# Mutating a minibinder against Immunity protein 8

The target is Immunity protein 8 of a polymorphic toxin system, from Nocardiopsaceae.

Target sequence: MSTFVIEKFTPEIHTLIIAPAGVCPDMRERWSYELFCDDRLIFAGSDLGSPSGVTEDEVAAHALLWLTLQPGDTDEEYFADYTPDQRAWCAENAETLSMCLYDENGSDVMDLSPYRVED

Starting binder: PPDLRELLRKTKYASDETVDKIADVVEKADFKNMLRYLMAIKKALKLARKSKDPEKRNKFFEQVADVFAYGSIDLKEMLKKIKEIYERIFL

Structure prediction before any mutation:
């Protein structure tokens, strides 16, 4: 289990928790994720997959990308399964929080190691 | 987690054929290249949202699919080409 705390980019503090969750039906490694905005749970799931040998820091970047990957603020069909709180979170935070996926030069960052909380 | 085909189809920005072409490239990529494609798709979605013209949005994503199919996997180059396509079609 790994915890990532993002105190940058948004006024709220975001916490992403990544943990092993077994194996997917297609034999990829399976991961659970929980994304908090301050103390509110916004998203949770247990079916994120990866190849073998991917670190939790890299899985965290992948999870954050998927959670911030939204088609637009007017796509009612995409958001049909989202709660009002999740929709509000996406509209306010998804683009800005995804800035943690880039370094200061705008190059892609392939993991969230800068945000990992040590045990 | 979101299914990429489902995400793109729900936007209605592109035909099912174009969505399938994009998703096929992304699903065959290794993990790091898949991440780069997803970041490029995020940029494309952000740009496409600026226009309400469905015909131009469809043409835009057809050309994005060509960038994925035939272009470099370098993210900076992909983002540059996507921006150039946007400017050509919408501006």
């Amino acid at each position: 289990m790994s915890t990532f705390v993002i105190e940058k980019f948004t006024p709220e503090i975001h916490t992403l928790i990544i943990a092993p969750a077994g194996v997917c039906p297609d034999m990829r490694e399976r991961w659970s994720y929980e994304l908090f905005c301050d103390d509110r749970l916004i998203f949770a799931g247990s079916d994120l997959g990866s190849p073998s040998g991917v670190t939790e820091d890299e899985v965290a970047a992948h999870a954050l990308l998927w959670l911030t990957l939204q088609p637009g603020d007017t796509d009612e069909e995409y958001f049909a399964d989202y709660t009002p709180d999740q929709r509000a979170w996406c509209a306010e935070n998804a683009e800005t929080l995804s800035m943690c996926l880039y370094d200061e030069n705008g190059s892609d960052v392939m993991d969230l190691s800068p945000y990992r909380v040590e045990d | 987690p979101p299914d990429l085909r489902e995400l793109l189809r729900k936007t209605k920005y592109a035909s099912d054929e174009t969505v399938d072409k994009i998703a096929d490239v992304v699903e065959k990529a290794d993990f790091k290249n898949m991440l780069r494609y997803l970041m490029a798709i995020k940029k494309a979605l952000k740009l496409a949202r600026k226009s309400k013209d469905p015909e131009k949005r469809n043409k835009f994503f057809e050309q994005v699919a060509d960038v994925f199919a035939y272009g470099s996997i370098d993210l900076k180059e992909m983002l540059k080409k996507i921006k150039e396509i946007y400017e050509r079609i919408f501006l």

Every structure and outcome here is a computed prediction rather than a measurement.

## P1M/L7Q

Q: Should P1M/L7Q go into the binder?

A: No; it is predicted to undermine binding, so the starting binder remains the working design. At the binder's tip, Pro1 rests against target Asp47, whereas Met1 makes a backbone hydrogen bond with it. In helix 1, Gln7 trades leucine's contacts with target Leu69 and Tyr78 for one with Trp66. A polar amide may suit that greasy patch poorly, though either mutation could be responsible.

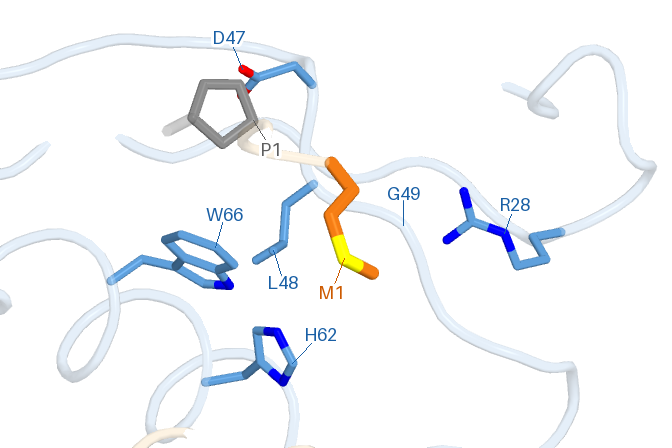
P1M near target Asp47, Leu48 and Trp66, with the old binder laid onto the new pose, the old side chain gray, the new one orange and target residues blue. Throughout, dashed lines are the polar contacts of just the one model drawn; only those that persist from model to model count as bonds in the text.

## M34L/M39G

Q: Is M34L/M39G worth making?

A: Probably not; binding is predicted to fall. Both positions lie in binder helix 3. Leu34 keeps methionine's contact with target His62. Met39, however, lies against target Leu65, Leu101, Tyr102 and Asp108, and glycine only grazes Leu65 and Tyr102. Emptying that site is the likelier cause, and glycine also tends to destabilize helices.

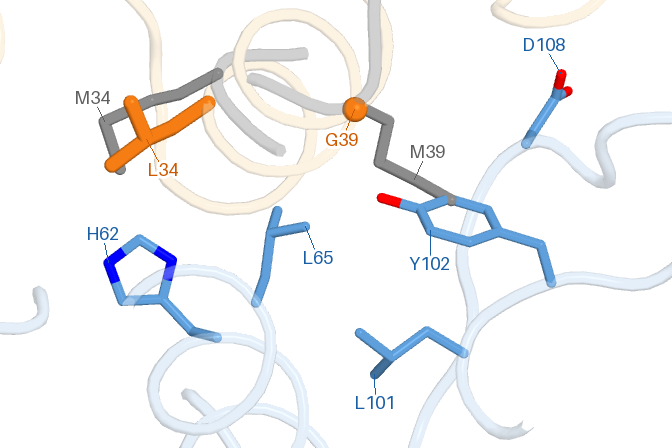
M34L and M39G with target His62, Leu65, Leu101 and Tyr102.

## M39K/I73K

Q: Can you tell whether M39K/I73K damages the interface?

A: Binding is predicted to hold, and the variant is set aside. Binder Lys39 still touches target Leu65 and Tyr102, while adding a salt bridge to Asp108 and hydrogen bonds to the backbone of Leu101 and Val109. Its long carbon chain plausibly stands in for methionine while its charged tip finds partners. Binder loop position 73 has no lasting target contact either way.

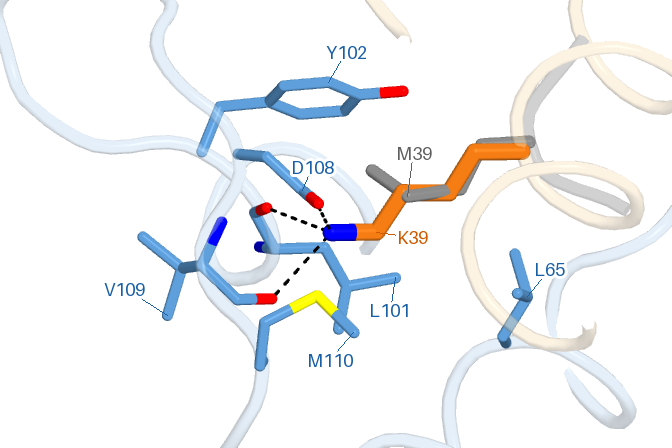
M39K among target Leu65, Leu101, Tyr102, Asp108 and Val109.

## L38M

Q: Would L38M tighten or loosen the grip on the target?

A: Tighten it, by prediction, and the mutation joins the working design. In binder helix 3, Leu38 contacts target Leu65 and Trp66; Met38 keeps both and also reaches His62. The longer side chain probably fills this site better. Elsewhere, binder Pro2, Leu7 and Met39 gain contacts with target Leu48, Trp66 and Met110, respectively.

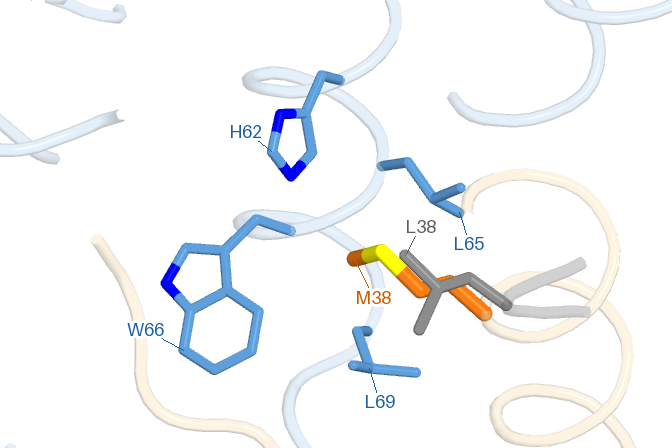
L38M beside target His62, Leu65 and Trp66.

## L75I

Q: Weaker or stronger: the binder with L75I?

A: Weaker, in the model, so Leu75 stays in binder helix 5. Both side chains lean on target Asp108, and binder Arg49 even gains a contact with target Gln70, so the contacts do not explain the loss. Isoleucine branches close to the backbone, which may fit this helix less well.

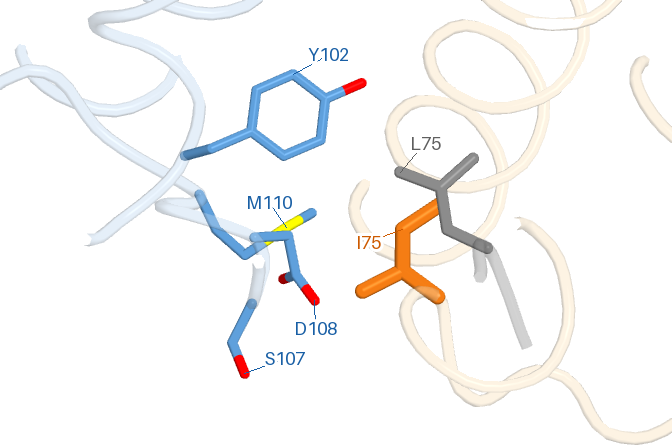
L75I near target Tyr102, Ser107 and Asp108.

## R36H/L79M

Q: Should R36H/L79M go into the working design?

A: No; it is expected to undermine binding. In binder helix 3, Arg36 forms a salt bridge with target Asp108. The shorter, mostly neutral histidine offers a hydrogen bond instead and touches target Met110. Binder Lys32 also loses its bridge to target Glu58. The missing charge pairs are a plausible cause, since binder position 79 only brushes target Tyr102 before and after.

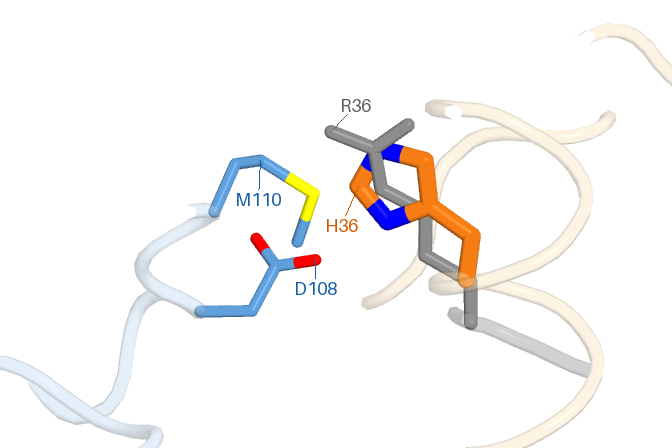
R36H with target Asp108 and Met110.

## L7F

Q: Suppose we put L7F in the binder. Is it worth it?

A: Not for binding; no change is expected, and leucine stays. In the working design, Leu7 of helix 1 touches target Trp66 and Tyr78. Phenylalanine keeps both and adds Leu69. This hydrophobic patch seems to have room for a ring, without rewarding it here.

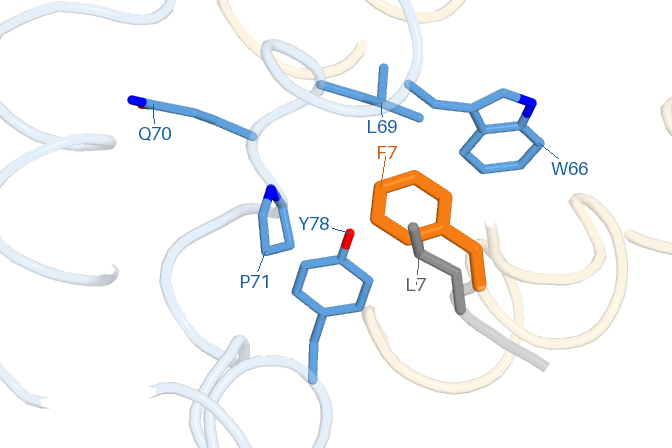
L7F among target Trp66, Leu69 and Tyr78.

## L35E/L75A

Q: Does L35E/L75A damage the interface?

A: Yes, predicted binding suffers badly. In binder helix 3, Glu35 meets target His62 and Met110 just as leucine does, but it brings a negative charge to a spot that probably prefers a nonpolar group. Binder Ala75 hardly reaches target Asp108, which Leu75 lies against, and binder Arg36 loses its salt bridge to that same aspartate. Both mutations may contribute.

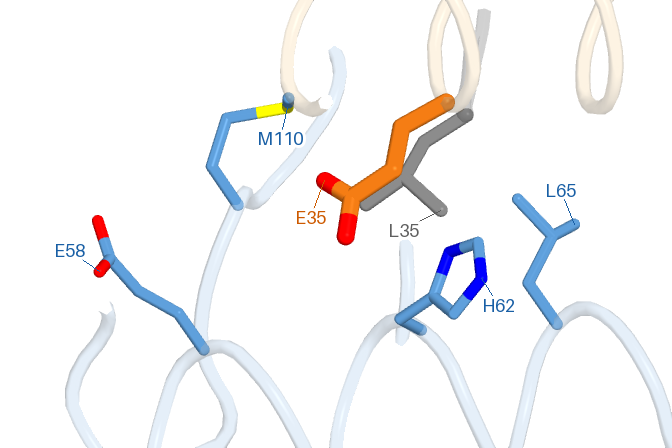
L35E near target Glu58, His62 and Met110.

## D3I/R36G

Q: Would D3I/R36G tighten or loosen the grip?

A: Loosen it greatly, the model says. In the binder's opening loop, Ile3 settles against target Trp66, which Asp3 only skims. But binder Gly36 has no stable target contact, so arginine's salt bridge to Asp108 is gone, and the bridge from binder Lys32 to target Glu58 goes too. Lost charge pairing and a more flexible helix 3 could explain the drop, though neither mutation is tested alone.

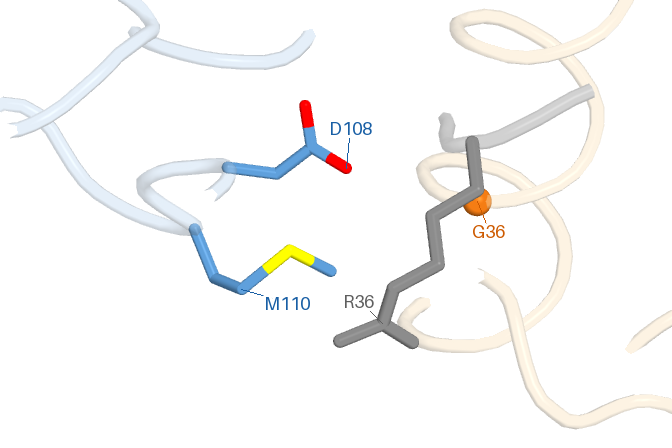
R36G with target Asp108 and Met110.

## K32I

Q: Weaker or stronger: the binder with K32I?

A: Much weaker, by prediction. Lys32, in binder helix 3, pairs with target Glu58 and touches Met110; isoleucine keeps only the Met110 contact. Binder Pro2, Leu7 and Met38 also lose their respective contacts with target Leu48, Trp66 and His62. This single mutation suggests that lysine's charge, its flexible shape or both help seat the working design.

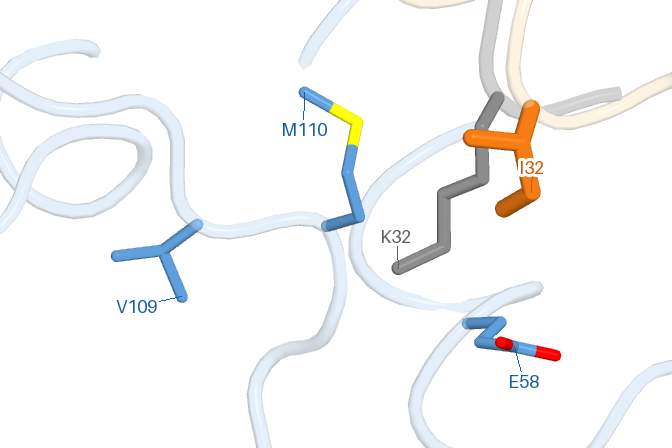
K32I beside target Glu58, Val109 and Met110.

## K10H/R49I

Q: Should K10H/R49I be carried forward?

A: No; modelled binding declines. In binder helix 1, Lys10 scarcely meets target Tyr78, whereas His10 contacts Glu77 and Tyr78 and hydrogen-bonds through its backbone to Thr74. Binder position 49, in helix 3, skims target Pro71, Gly72 and Asp73 with either side chain. Binder Pro2 slips off target Leu48, but the contacts give no clear reason for the decline.

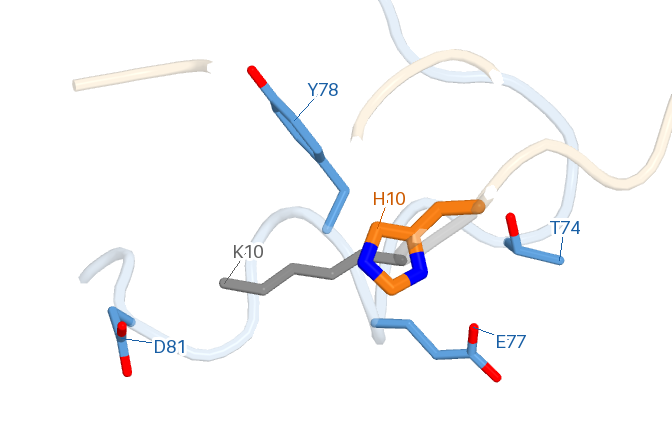
K10H near target Thr74, Glu77 and Tyr78.

## P1M/K76E

Q: What about P1M/K76E? Is it worth making?

A: Probably not; a fall in binding is predicted. Binder Met1 improves on proline's glancing contacts, hydrogen-bonding to target Asp47 and resting against Asp47 and Leu48. In helix 5, however, Glu76 gives up lysine's contact with target Ser107. Repulsion from the neighboring target Asp108 is a reasonable guess, although P1M cannot be cleared.

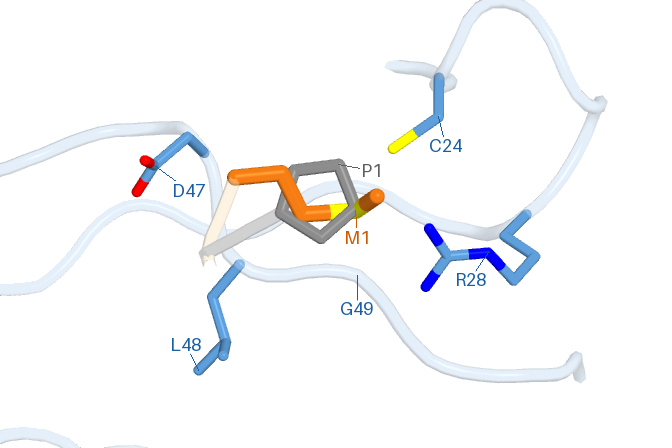
P1M with target Arg28, Asp47, Leu48 and Gly49.

## L35A

Q: Can you tell whether L35A damages the interface?

A: Yes, binding is expected to suffer. Binder Ala35 still touches target His62 and Met110, but a methyl group covers much less surface than leucine's side chain. Hydrophobic bulk therefore seems to matter here. New contacts elsewhere, including a salt bridge from binder Lys12 to target Glu77, do not make up the difference.

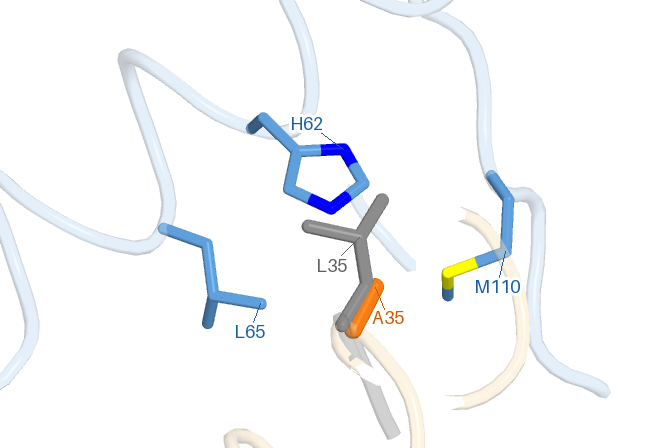
L35A beside target His62, Leu65 and Met110.

## K32F/M38L

Q: Would K32F/M38L tighten or loosen the hold on the target?

A: Loosen it, according to the prediction. Binder Phe32 lies against target Glu58 and Met110 but cannot form lysine's salt bridge. Binder Leu38 keeps target Leu65 and Trp66 and loses His62. Both mutations may cost something: one undoes an earlier gain, and the other removes the same lysine as K32I.

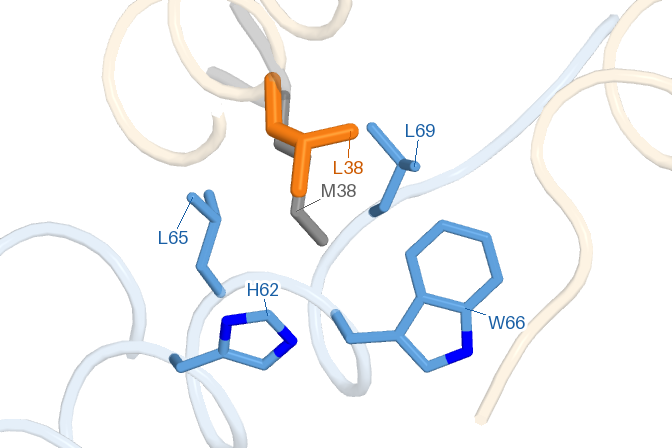
M38L with target His62, Leu65 and Trp66.

## L35G/L75M

Q: Weaker or stronger: the binder with L35G/L75M?

A: Far weaker, as computed. Binder Gly35 retains only a trace of leucine's contact with target His62 and Met110, and its helix neighbors Lys32 and Met34 lose contacts with that same pair. Binder Met75 touches target Asp108 as leucine does. Given the alanine result, the empty space at position 35 probably contributes, though Met75 may add to the loss.

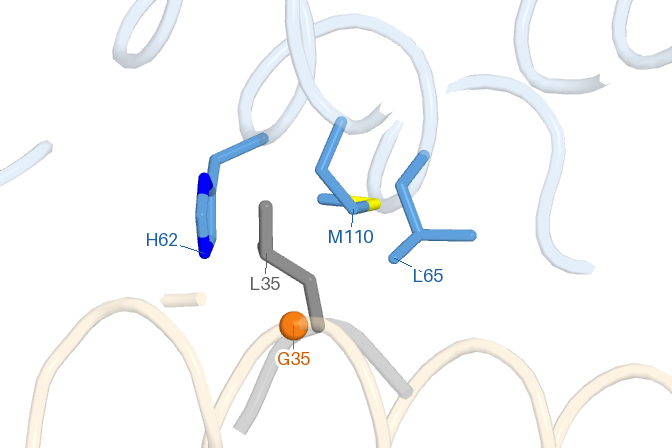
L35G near target His62, Leu65 and Met110.

## P2D/L7F

Q: Should P2D/L7F go into the working design?

A: Yes; it is predicted to boost binding, and both mutations are kept alongside L38M. In the binder's opening loop, Pro2 touches target Leu48 and Trp66. Asp2 gives up Trp66 and keeps Leu48, adding a salt bridge to Arg28 and a hydrogen bond to the Gly49 backbone. Binder Phe7 extends leucine's contacts with target Trp66 and Tyr78 to Leu69 and Phe79. Because L7F alone is neutral, the gain probably comes from aspartate's polar contacts, perhaps in cooperation with the ring.

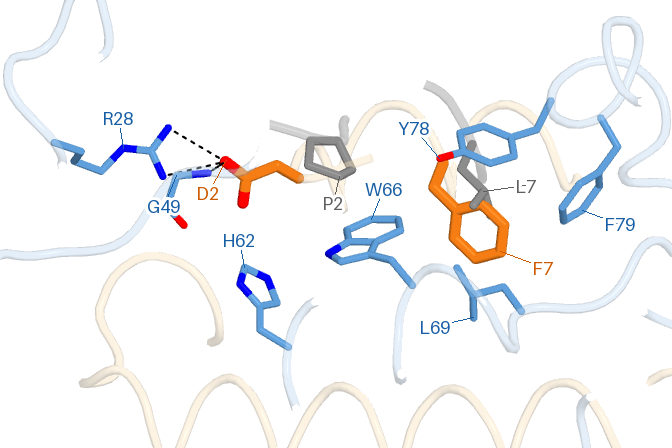
P2D and L7F with target Arg28, Gly49, Trp66, Leu69, Tyr78 and Phe79.

## P1W/L35T

Q: Is P1W/L35T worth adding?

A: Probably not; binding is predicted to fall sharply. Binder Trp1 touches target Trp66, as Pro1 now does. Binder Thr35 swaps leucine's packing against target His62 for a hydrogen bond and stays on Met110, while binder Met39 loses its own Met110 contact. A small polar residue again seems a poor substitute for Leu35, though tryptophan's share is unknown.

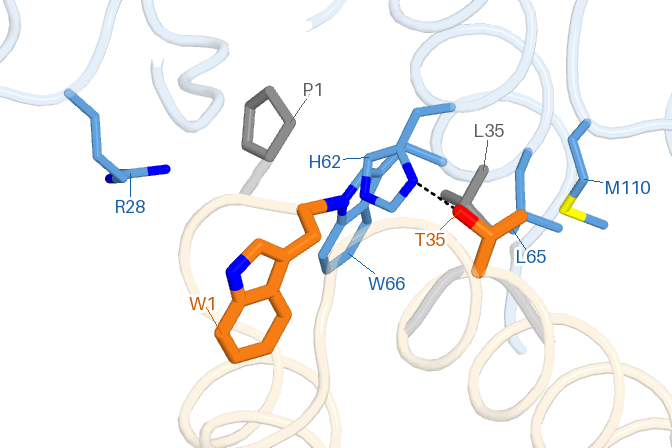
P1W and L35T near target His62, Trp66 and Met110, with the old binder laid onto the new pose.

## M38Y/R49Y

Q: Does M38Y/R49Y damage the interface?

A: No, modelled binding holds, and the working design stays as it is. Binder Met38 now contacts target Leu65 and Trp66, and tyrosine adds His62. Binder Tyr49 exchanges arginine's hydrogen bond to the backbone of target Gln70 for packing against Gly72 and Asp73. Both rings may be tolerated, or a gain at one site may cancel a loss at the other.

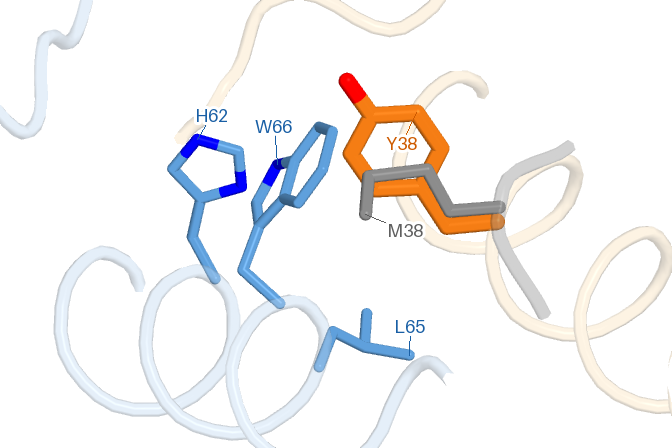
M38Y beside target His62, Leu65 and Trp66.

## S15D/M39L

Q: Would S15D/M39L tighten or loosen the grip?

A: Tighten it, by prediction, and both mutations are kept. Binder Leu39 preserves methionine's contacts with target Leu65, Leu101 and Tyr102, and meets Val109 in place of Met110. Binder Lys32, Leu35 and Arg36 also pick up Val109, with Lys32 losing its bridge to target Glu58 and the other two leaving Met110. Binder loop position 15 has no persistent target contact either way. Repacking along helix 3 is a plausible explanation, but an indirect effect of Asp15 remains possible.

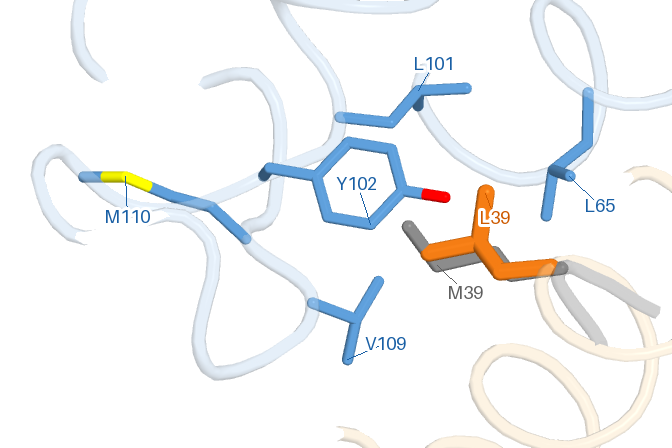
M39L among target Leu65, Leu101, Tyr102, Val109 and Met110.

## P2D/L7F/S15D/L38M/M39L

The best design overall carries these five mutations. It is predicted to bind far better than the starting binder, and its interface is modelled with confidence.

Final binder: PDDLREFLRKTKYADDETVDKIADVVEKADFKNMLRYMLAIKKALKLARKSKDPEKRNKFFEQVADVFAYGSIDLKEMLKKIKEIYERIFL

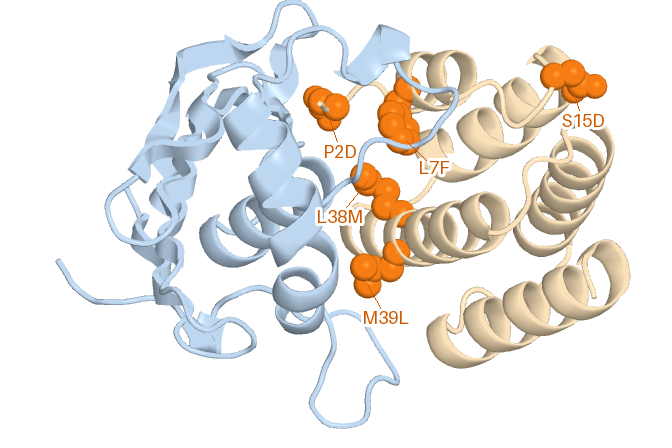
The whole final complex, with the target pale blue, the binder pale orange and side chains that differ from the start as orange spheres.

## What this target wants from a binder

The predictions favor a substantial hydrophobic face on binder helix 3. Leu35 covers target His62 and Val109, and every variant replacing it fares worse. Binder position 38 prefers methionine to leucine against target Leu65 and Trp66. Binder position 39 seems to need enough carbon to fill the site by target Leu65, Leu101 and Tyr102, which leucine supplies in the best design.

Around that face, they favor complementary charges: binder Arg36 opposite target Asp108, and binder Asp2 opposite target Arg28. Binder Lys32 also looks worth keeping, although its salt bridge is absent from the final model. Binder position 7 accepts leucine or phenylalanine against target Trp66 and Tyr78, and helix 5 does best with Leu75 and Lys76 beside target Asp108 and Ser107.

They argue against alanine at binder position 35 and isoleucine at 32 or 75. With less certainty, because the evidence comes from paired mutations, they also disfavor glycine along the contact face of helix 3, polar residues at 7 or 35, and a negative charge at 76.